Client: The target is ribonuclease P protein component 1 from Archaea: MNVNKRKIKWLKRSALKHEIIGKRIEVIDSSCPHYVGIKGIVIDETKNTLKIRCEDGHDRIVPKRSCKFRMWINDEVFVEFNGIEINYRPHERITKSRWV

The starting nanobody is: QVQLQESGGGLVQAGGSLRLSCAASGNISSLINVGWYRQAPGKERELVASISGSGSTYYADSVKGRFTISRDNAKNTVYLQMNSLKPEDTAVYYCAAIAGGGNLVIVAPDDFYDYWGQGTQVTVSS

Structure prediction before any mutation:
Amino acid sequence: MNVNKRKIKWLKRSALKHEIIGKRIEVIDSSCPHYVGIKGIVIDETKNTLKIRCEDGHDRIVPKRSCKFRMWINDEVFVEFNGIEINYRPHERITKSRWV
Amino acid sequence: QVQLQESGGGLVQAGGSLRLSCAASGNISSLINVGWYRQAPGKERELVASISGSGSTYYADSVKGRFTISRDNAKNTVYLQMNSLKPEDTAVYYCAAIAGGGNLVIVAPDDFYDYWGQGTQVTVSS
């Protein structure tokens, strides 16, 4: 039995196919530089945006389409993706995201 | 099953360049995620660069700006172009893959990956 394959499958289902609210995230690149470095916990999601609760107590809204994100799965594992990969409404994202 | 074969290692002077290749065979999809790891003598294996099935990339800070990972899906091959090589880059370089990795660039410890190549030695002399 390959434990790593089950772990990878779980990770994909948790990260992009399922809920990303509650995950720690950081904007690591953007066509609009003032978004870069915004980080915190995802507290809301629309088709085009993420709302991030930052450590300073402010909530910031970032566009998905023009940003690249780093999202932590646990202390040892993070994933990076371009926000265009998740540019769907939350319920559509869960059904339309492809796991291969 | 996925089988991986590295090539392109060798001896090079500091400041030189090498291009490593990782050819994949077996049940390959365009969405397979590939990472290059290296292990220097006496050190733990570390991730150097990673590429998603969609072509998104990650680089360790120690190689950013000097190394470029790329893929040719028609050939099922991932490349690591290594420029401005330093003696500290001396290591055995391994390619590793996760079947069905999707669009994610994955940054993880080596035990996260299922498939490994045999490794190729890169030696950078002063």
């Amino acid at each position: 039995m390959n434990v790593n394959k089950r772990k990878i499958k779980w990770l994909k289902r948790s990260a992009l196919k399922h809920e990303i609210i509650g995950k720690r995230i950081e904007v690591i690149d953007s066509s609009c530089p003032h978004y870069v470095g915004i980080k915190g916990i995802v507290i809301d999601e629309t088709k085009n945006t993420l709302k991030i609760r930052c450590e300073d107590g402010h909530d910031r809204i970032v566009p998905k389409r023009s940003c690249k994100f780093r999202m932590w799965i646990n202390d040892e594992v993070f994933v990076e993706f371009n926000g265009i990969e998740i540019n769907y409404r939350p319920h559509e994202r869960i059904t339309k995201s492809r796991w291969v | 099953q996925v089988q991986l074969q590295e090539s392109g290692g060798g001896l090079v002077q500091a400041g030189g360049s090498l291009r490593l290749s990782c050819a994949a065979s077996g049940n390959i999809s365009s969405l397979i995620n590939v990472g290059w790891y290296r292990q220097a003598p006496g050190k733990e294996r570390e991730l150097v660069a990673s590429i998603s099935g969609s072509g998104s990339t990650y680089y360790a800070d120690s190689v950013k700006g000097r190394f470029t990972i790329s893929r040719d899906n028609a050939k099922n091959t991932v490349y690591l172009q290594m420029n401005s090589l330093k003696p500290e880059d001396t290591a055995v370089y391994y390619c590793a893959a996760i079947a069905g990795g999707g669009n994610l660039v994955i940054v993880a410890p080596d035990d996260f990956y299922d498939y490994w190549g045999q490794g190729t030695q890169v030696t950078v002399s002063s």

Consultant: All the structures and binding effects we discuss are computed by a predictive model, not measured at the bench.

Client: Numbering sequentially along each chain, the first trial is Val105Phe in the binder's CDR3 loop. The valine packs against target Glu80, and their backbones hydrogen-bond. What happens?

Consultant: The variant is predicted to bind much worse, with no reliable bound pose. Valine suits an extended, paired backbone, and a bulky ring may not fit beside it.

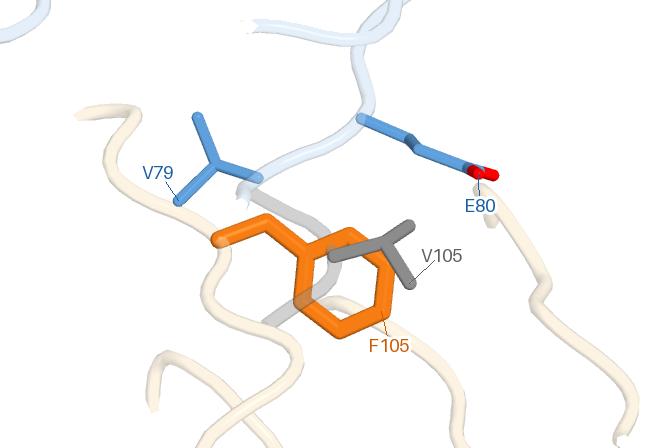
Val105Phe overlaid on the earlier pose near Val79 and Glu80, with the old side chain gray, the new one orange and target residues blue. Only one of the repeated predictions is pictured each time, with dashes for its possible hydrogen bonds; some don't hold up in repeat predictions, and the text doesn't count them.

Client: What about Gly100Lys, also in CDR3? The glycine only grazes the target's Lys12 and Val100.

Consultant: That is expected to hurt badly, and the model cannot place the binder with confidence. A positive charge near target Lys12 may be repelled.

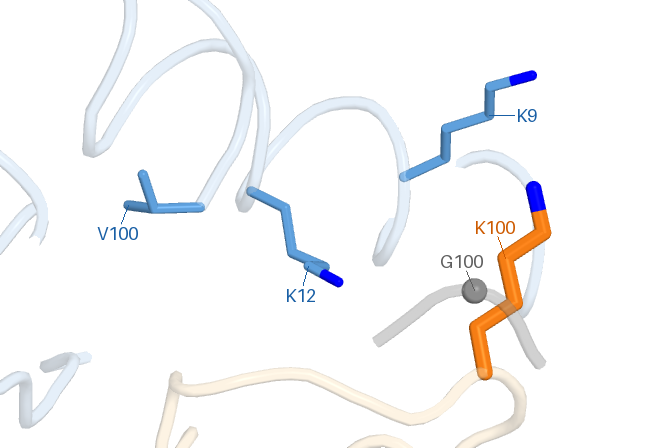
Gly100Lys with target Lys9, Lys12 and Val100.

Client: Ile98 in CDR3 rests against Ile8 in a target helix. How does Ile98Asn fare?

Consultant: The calculation strongly disfavors it and finds no dependable pose. A polar amide is probably a poor substitute for hydrocarbon against isoleucine.

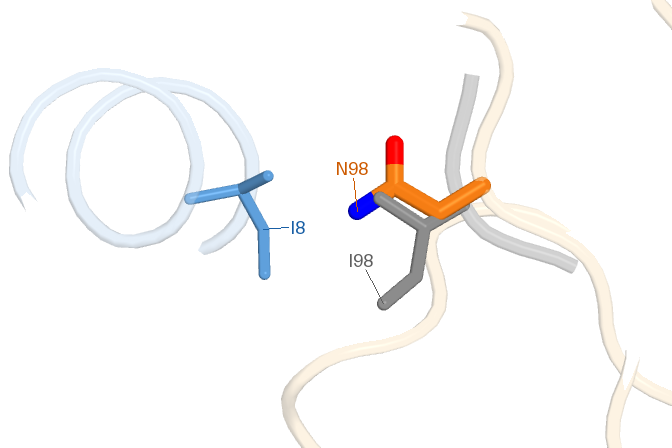
Ile98Asn overlaid on the earlier pose beside target Ile8.

Client: And Gly100Ser, at the glycine that skims target Lys12 and Val100?

Consultant: It is predicted to weaken binding sharply, leaving the complex uncertain. Serine may sacrifice glycine's flexibility while offering little nonpolar surface in return.

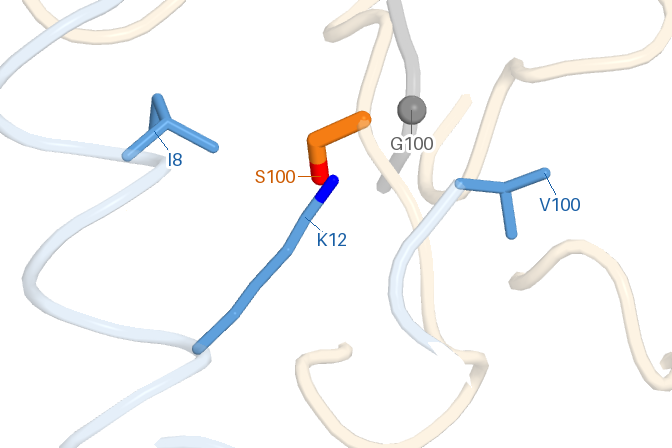
Gly100Ser overlaid on the earlier pose near target Ile8, Lys12 and Val100.

Client: Gly102 in the same loop just brushes target Val100. What does Gly102Glu do?

Consultant: Expect a large loss of predicted affinity, with no convincing pose. The loop may need glycine's freedom here, though so faint a contact explains little.

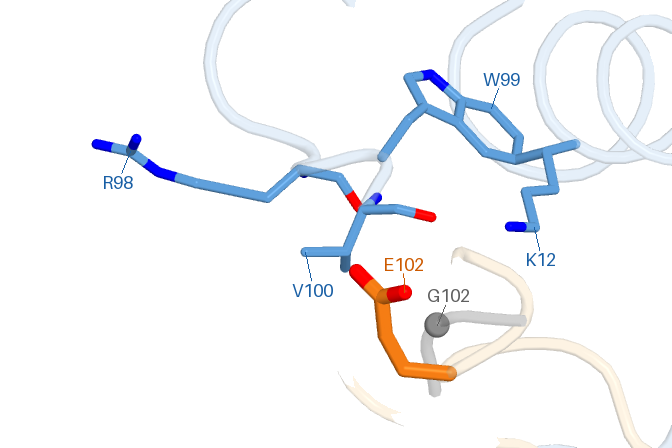
Gly102Glu overlaid on the earlier pose near target Lys12, Arg98, Trp99 and Val100.

Client: What of Gly100Leu, replacing the glycine's light touch on target Lys12 and Val100?

Consultant: It is predicted to bind better and becomes the current lead. Leucine packs against Leu11 and Lys12 on the target helix. It likely supplies a greasy surface, which lysine and serine offer less well, to the leucine and the hydrocarbon stem of the lysine there.

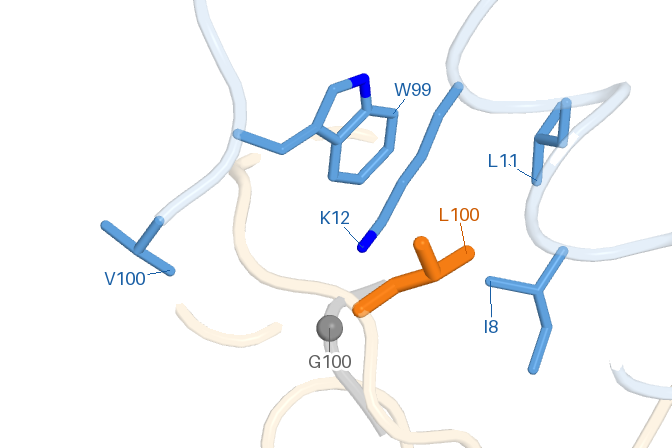
Gly100Leu with target Ile8, Leu11, Lys12, Trp99 and Val100.

Client: With Leu100 kept, consider Gly101Tyr. That glycine makes only glancing contact with target Trp99 and Val100.

Consultant: The swap is expected to reduce affinity greatly, and no trustworthy pose emerges. Tyrosine could crowd the site or restrict the bend of the loop.

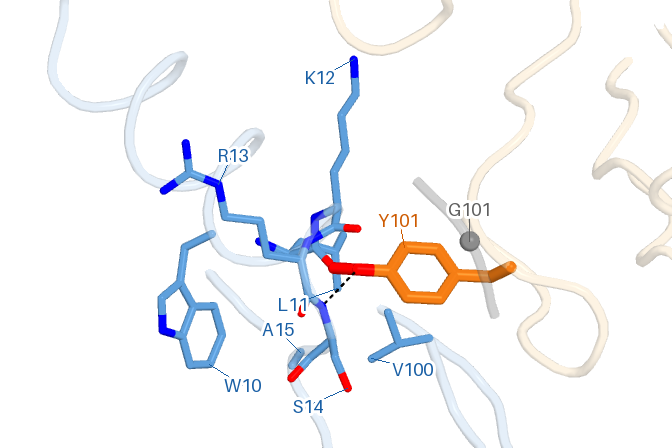
Gly101Tyr with target Leu11, Lys12, Ala15 and Val100.

Client: The binder's Leu100 lies against target Leu11 and Lys12. How about Leu100Asp?

Consultant: It is heavily disfavored by the calculation, which settles on no firm arrangement. Despite the nearby positive charge, this position appears to reward nonpolar packing rather than an acid.

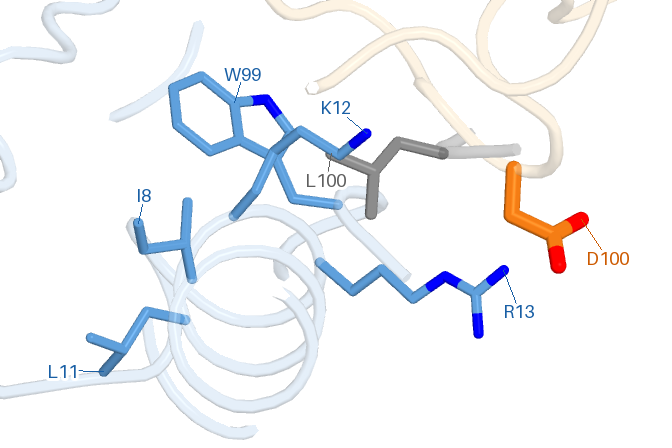
Leu100Asp with target Leu11, Lys12 and Arg13.

Client: In CDR2, Tyr58 packs on Phe78 and Glu80 of a target strand. What is the prediction for Tyr58Met?

Consultant: Binding is predicted to be far worse, with the docking left in doubt. Flexible methionine probably cannot replace a flat ring against the target's phenylalanine.

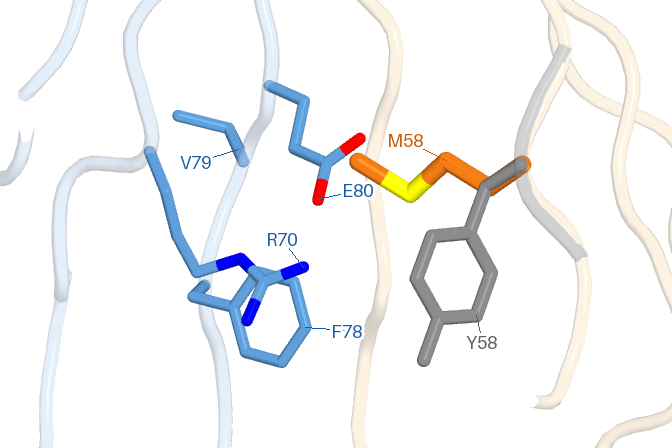
Tyr58Met overlaid on the earlier pose near target Arg70, Phe78 and Glu80.

Client: Pro109 in CDR3 sits against Glu76 in a target loop. And Pro109His?

Consultant: That is expected to hurt considerably; the model offers no credible pose. Proline restrains the backbone, so it may hold CDR3 in shape as well as touching the target.

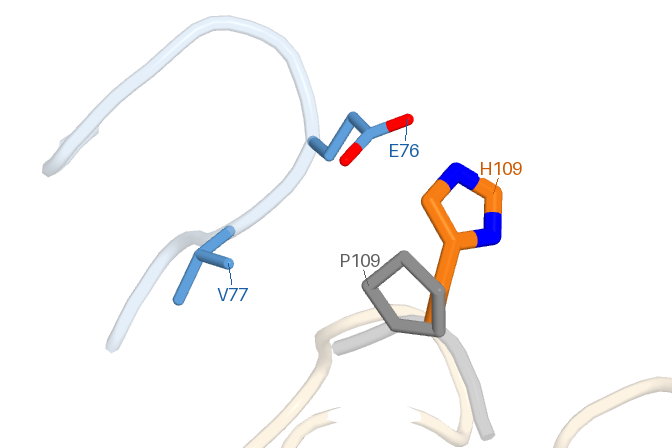
Pro109His overlaid on the earlier pose beside target Glu76 and Val77.

Client: Leu104 in CDR3 contacts target Val79, Phe81 and Trp99. What comes of Leu104Phe?

Consultant: The swap is predicted to strengthen binding, so it joins Leu100 in the current lead. The ring keeps target Val79 and Phe81 and packs on Ile86 instead of Trp99. A larger aromatic side chain plausibly fills this hydrophobic patch more fully.

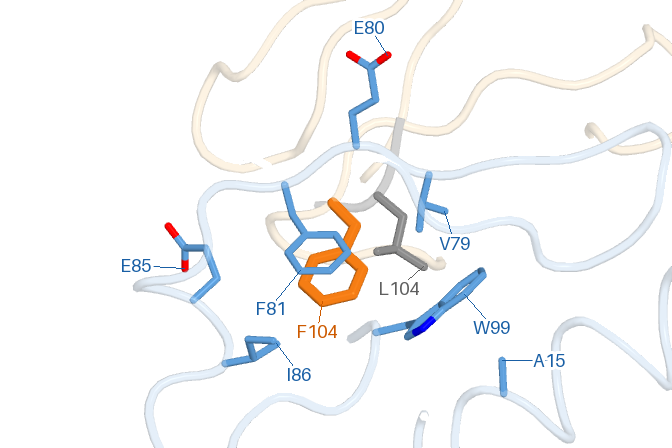
Leu104Phe with target Val79, Phe81, Ile86 and Trp99.

Client: How does Ala99Met compare? This CDR3 alanine scarcely reaches target Val100.

Consultant: Predicted binding is about the same, and the current lead keeps alanine. Methionine makes no consistent contact with the target, so its extra length seems to go unused.

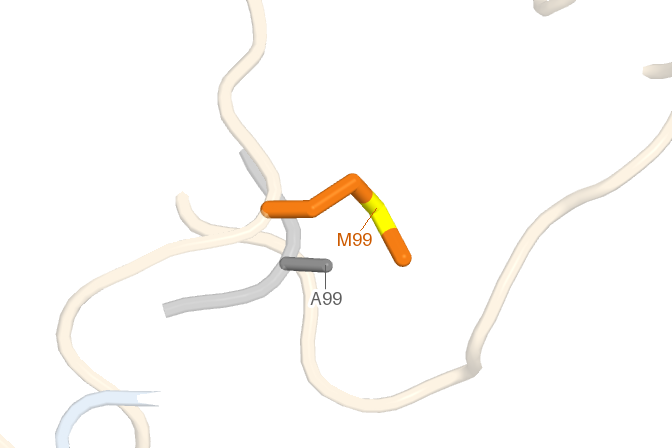
Ala99Met, with no target residue near enough to be drawn.

Client: Phe112 in CDR3 packs on target Ile8, Lys12 and Val77. What about Phe112Trp?

Consultant: The calculation shows no real preference, so phenylalanine stays. Tryptophan retains target Val77 but trades Ile8 and Lys12 for Lys7 and Leu11. Either ring apparently covers this surface about equally well.

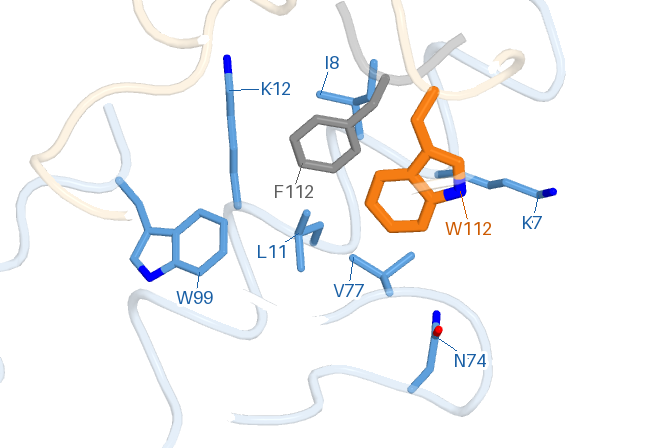
Phe112Trp with target Lys7, Ile8, Leu11, Lys12 and Val77.

Client: In the current lead, the binder's Ile98 leans on target Lys12. What does Ile98Asp do?

Consultant: It is expected to reduce affinity markedly. Aspartate still packs on target Lys12 and forms a salt bridge with it. Elsewhere, binder Leu100 gains contact with target Arg13 and binder Asp114 pairs with target Lys9, while binder Val105 loses its packing on target Glu80. Together with the asparagine result, this suggests that isoleucine's nonpolar bulk helps seat the loop in a way new charge pairs cannot make up for.

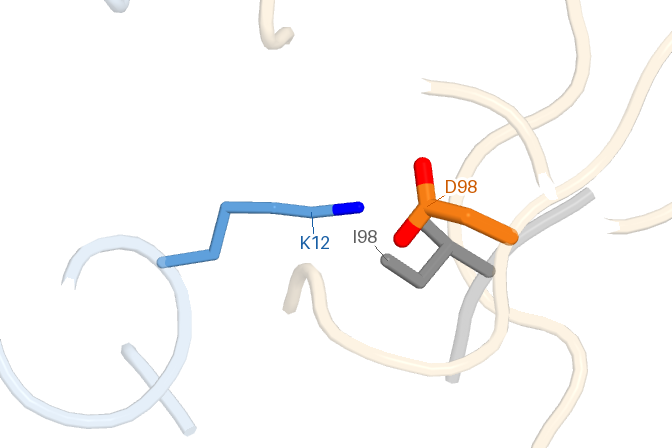
Ile98Asp beside target Lys12.

Client: Asn103 in CDR3 packs on target Glu85 and hydrogen-bonds to it. How does Asn103Ser fare?

Consultant: It is expected neither to help nor to hurt much, and asparagine is retained. Serine keeps the packing but loses that hydrogen bond, while its backbone bonds to the backbone of target Arg98. The exchange may roughly cancel out.

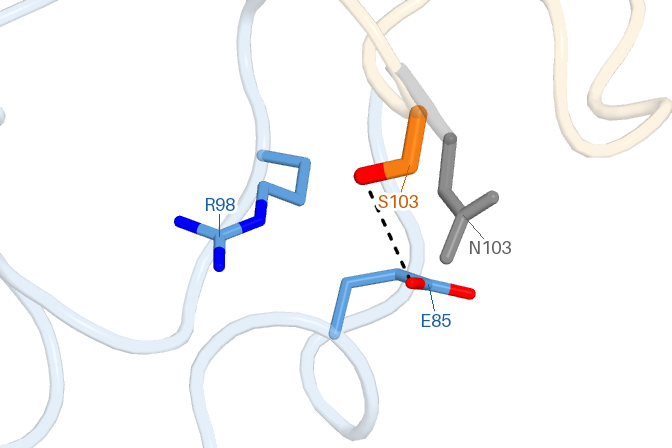
Asn103Ser with target Glu85 and Arg98.

Client: And Val105Asp, where the binder's valine packs on target Glu80 and pairs with its backbone?

Consultant: The variant is predicted to bind far worse, without a well-defined pose. Aspartate would bring negative charge beside the glutamate. Since phenylalanine also fares badly, the position probably needs valine's compact, branched, uncharged shape.

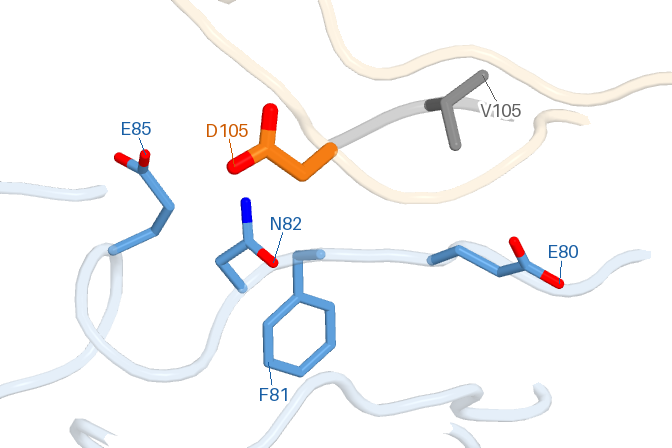
Val105Asp overlaid on the earlier pose near target Glu80, Phe81, Asn82 and Glu85.

Client: Asp111 in CDR3 makes only marginal contact with target Ile8. What about Asp111Tyr?

Consultant: It is expected to enhance affinity and enters the current lead. Tyrosine packs on target Ile8 and Glu76 and hydrogen-bonds to Glu76. Its combination of ring and hydroxyl likely suits a site that is part greasy and part acidic.

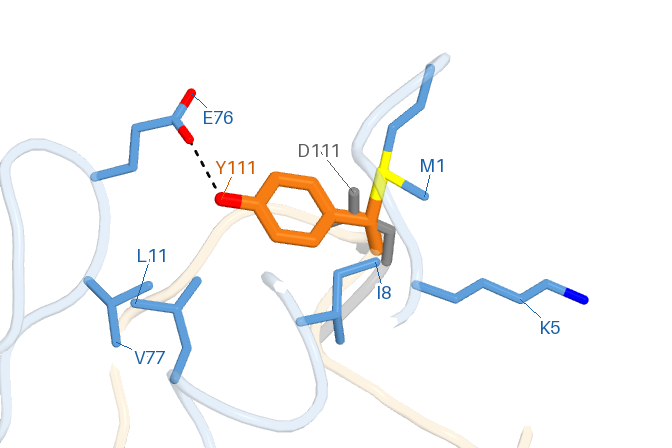
Asp111Tyr with target Ile8, Leu11, Glu76 and Val77.

Client: Which design is best overall?

Consultant: The one carrying Gly100Leu + Leu104Phe + Asp111Tyr. It is predicted to bind far better than the starting nanobody, with a confidently modelled interface.

Its sequence is: QVQLQESGGGLVQAGGSLRLSCAASGNISSLINVGWYRQAPGKERELVASISGSGSTYYADSVKGRFTISRDNAKNTVYLQMNSLKPEDTAVYYCAAIALGGNFVIVAPDYFYDYWGQGTQVTVSS

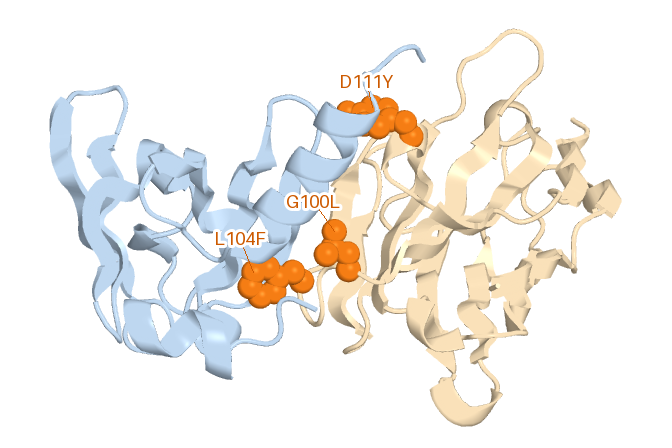
The final complex, with the target pale blue, the binder pale orange and the side chains changed from the start as orange spheres.

Client: So what does this target want from a binder?

Consultant: The predictions favor a CDR3 that runs along the target's strand, with binder Val105 and Val107 pairing backbones with target Glu80 and Phe78. Binder Tyr58 lays its ring against those same residues, while Ala108 and Pro109 meet target Val77 and Glu76.

Around that pairing, they favor nonpolar bulk: binder Ile98 and Leu100 against target Lys12, Phe104 against target Val79, Phe81 and Ile86, and an aromatic residue at 112 beside target Leu11 and Val77. Binder position 111 suits tyrosine, which can both pack and hydrogen-bond, and 103 accepts either asparagine or serine. In the final model, binder Asp114 also forms a salt bridge with target Lys12.

They disfavor polar or charged swaps at binder positions 98 and 100, a ring or an acid at 105, and the tested replacements of Tyr58, Pro109, Gly101 and Gly102. Extra length at 99 brings no predicted gain. Even beside the target's lysines, the calculation prefers well-fitted hydrophobic packing to an added opposite charge.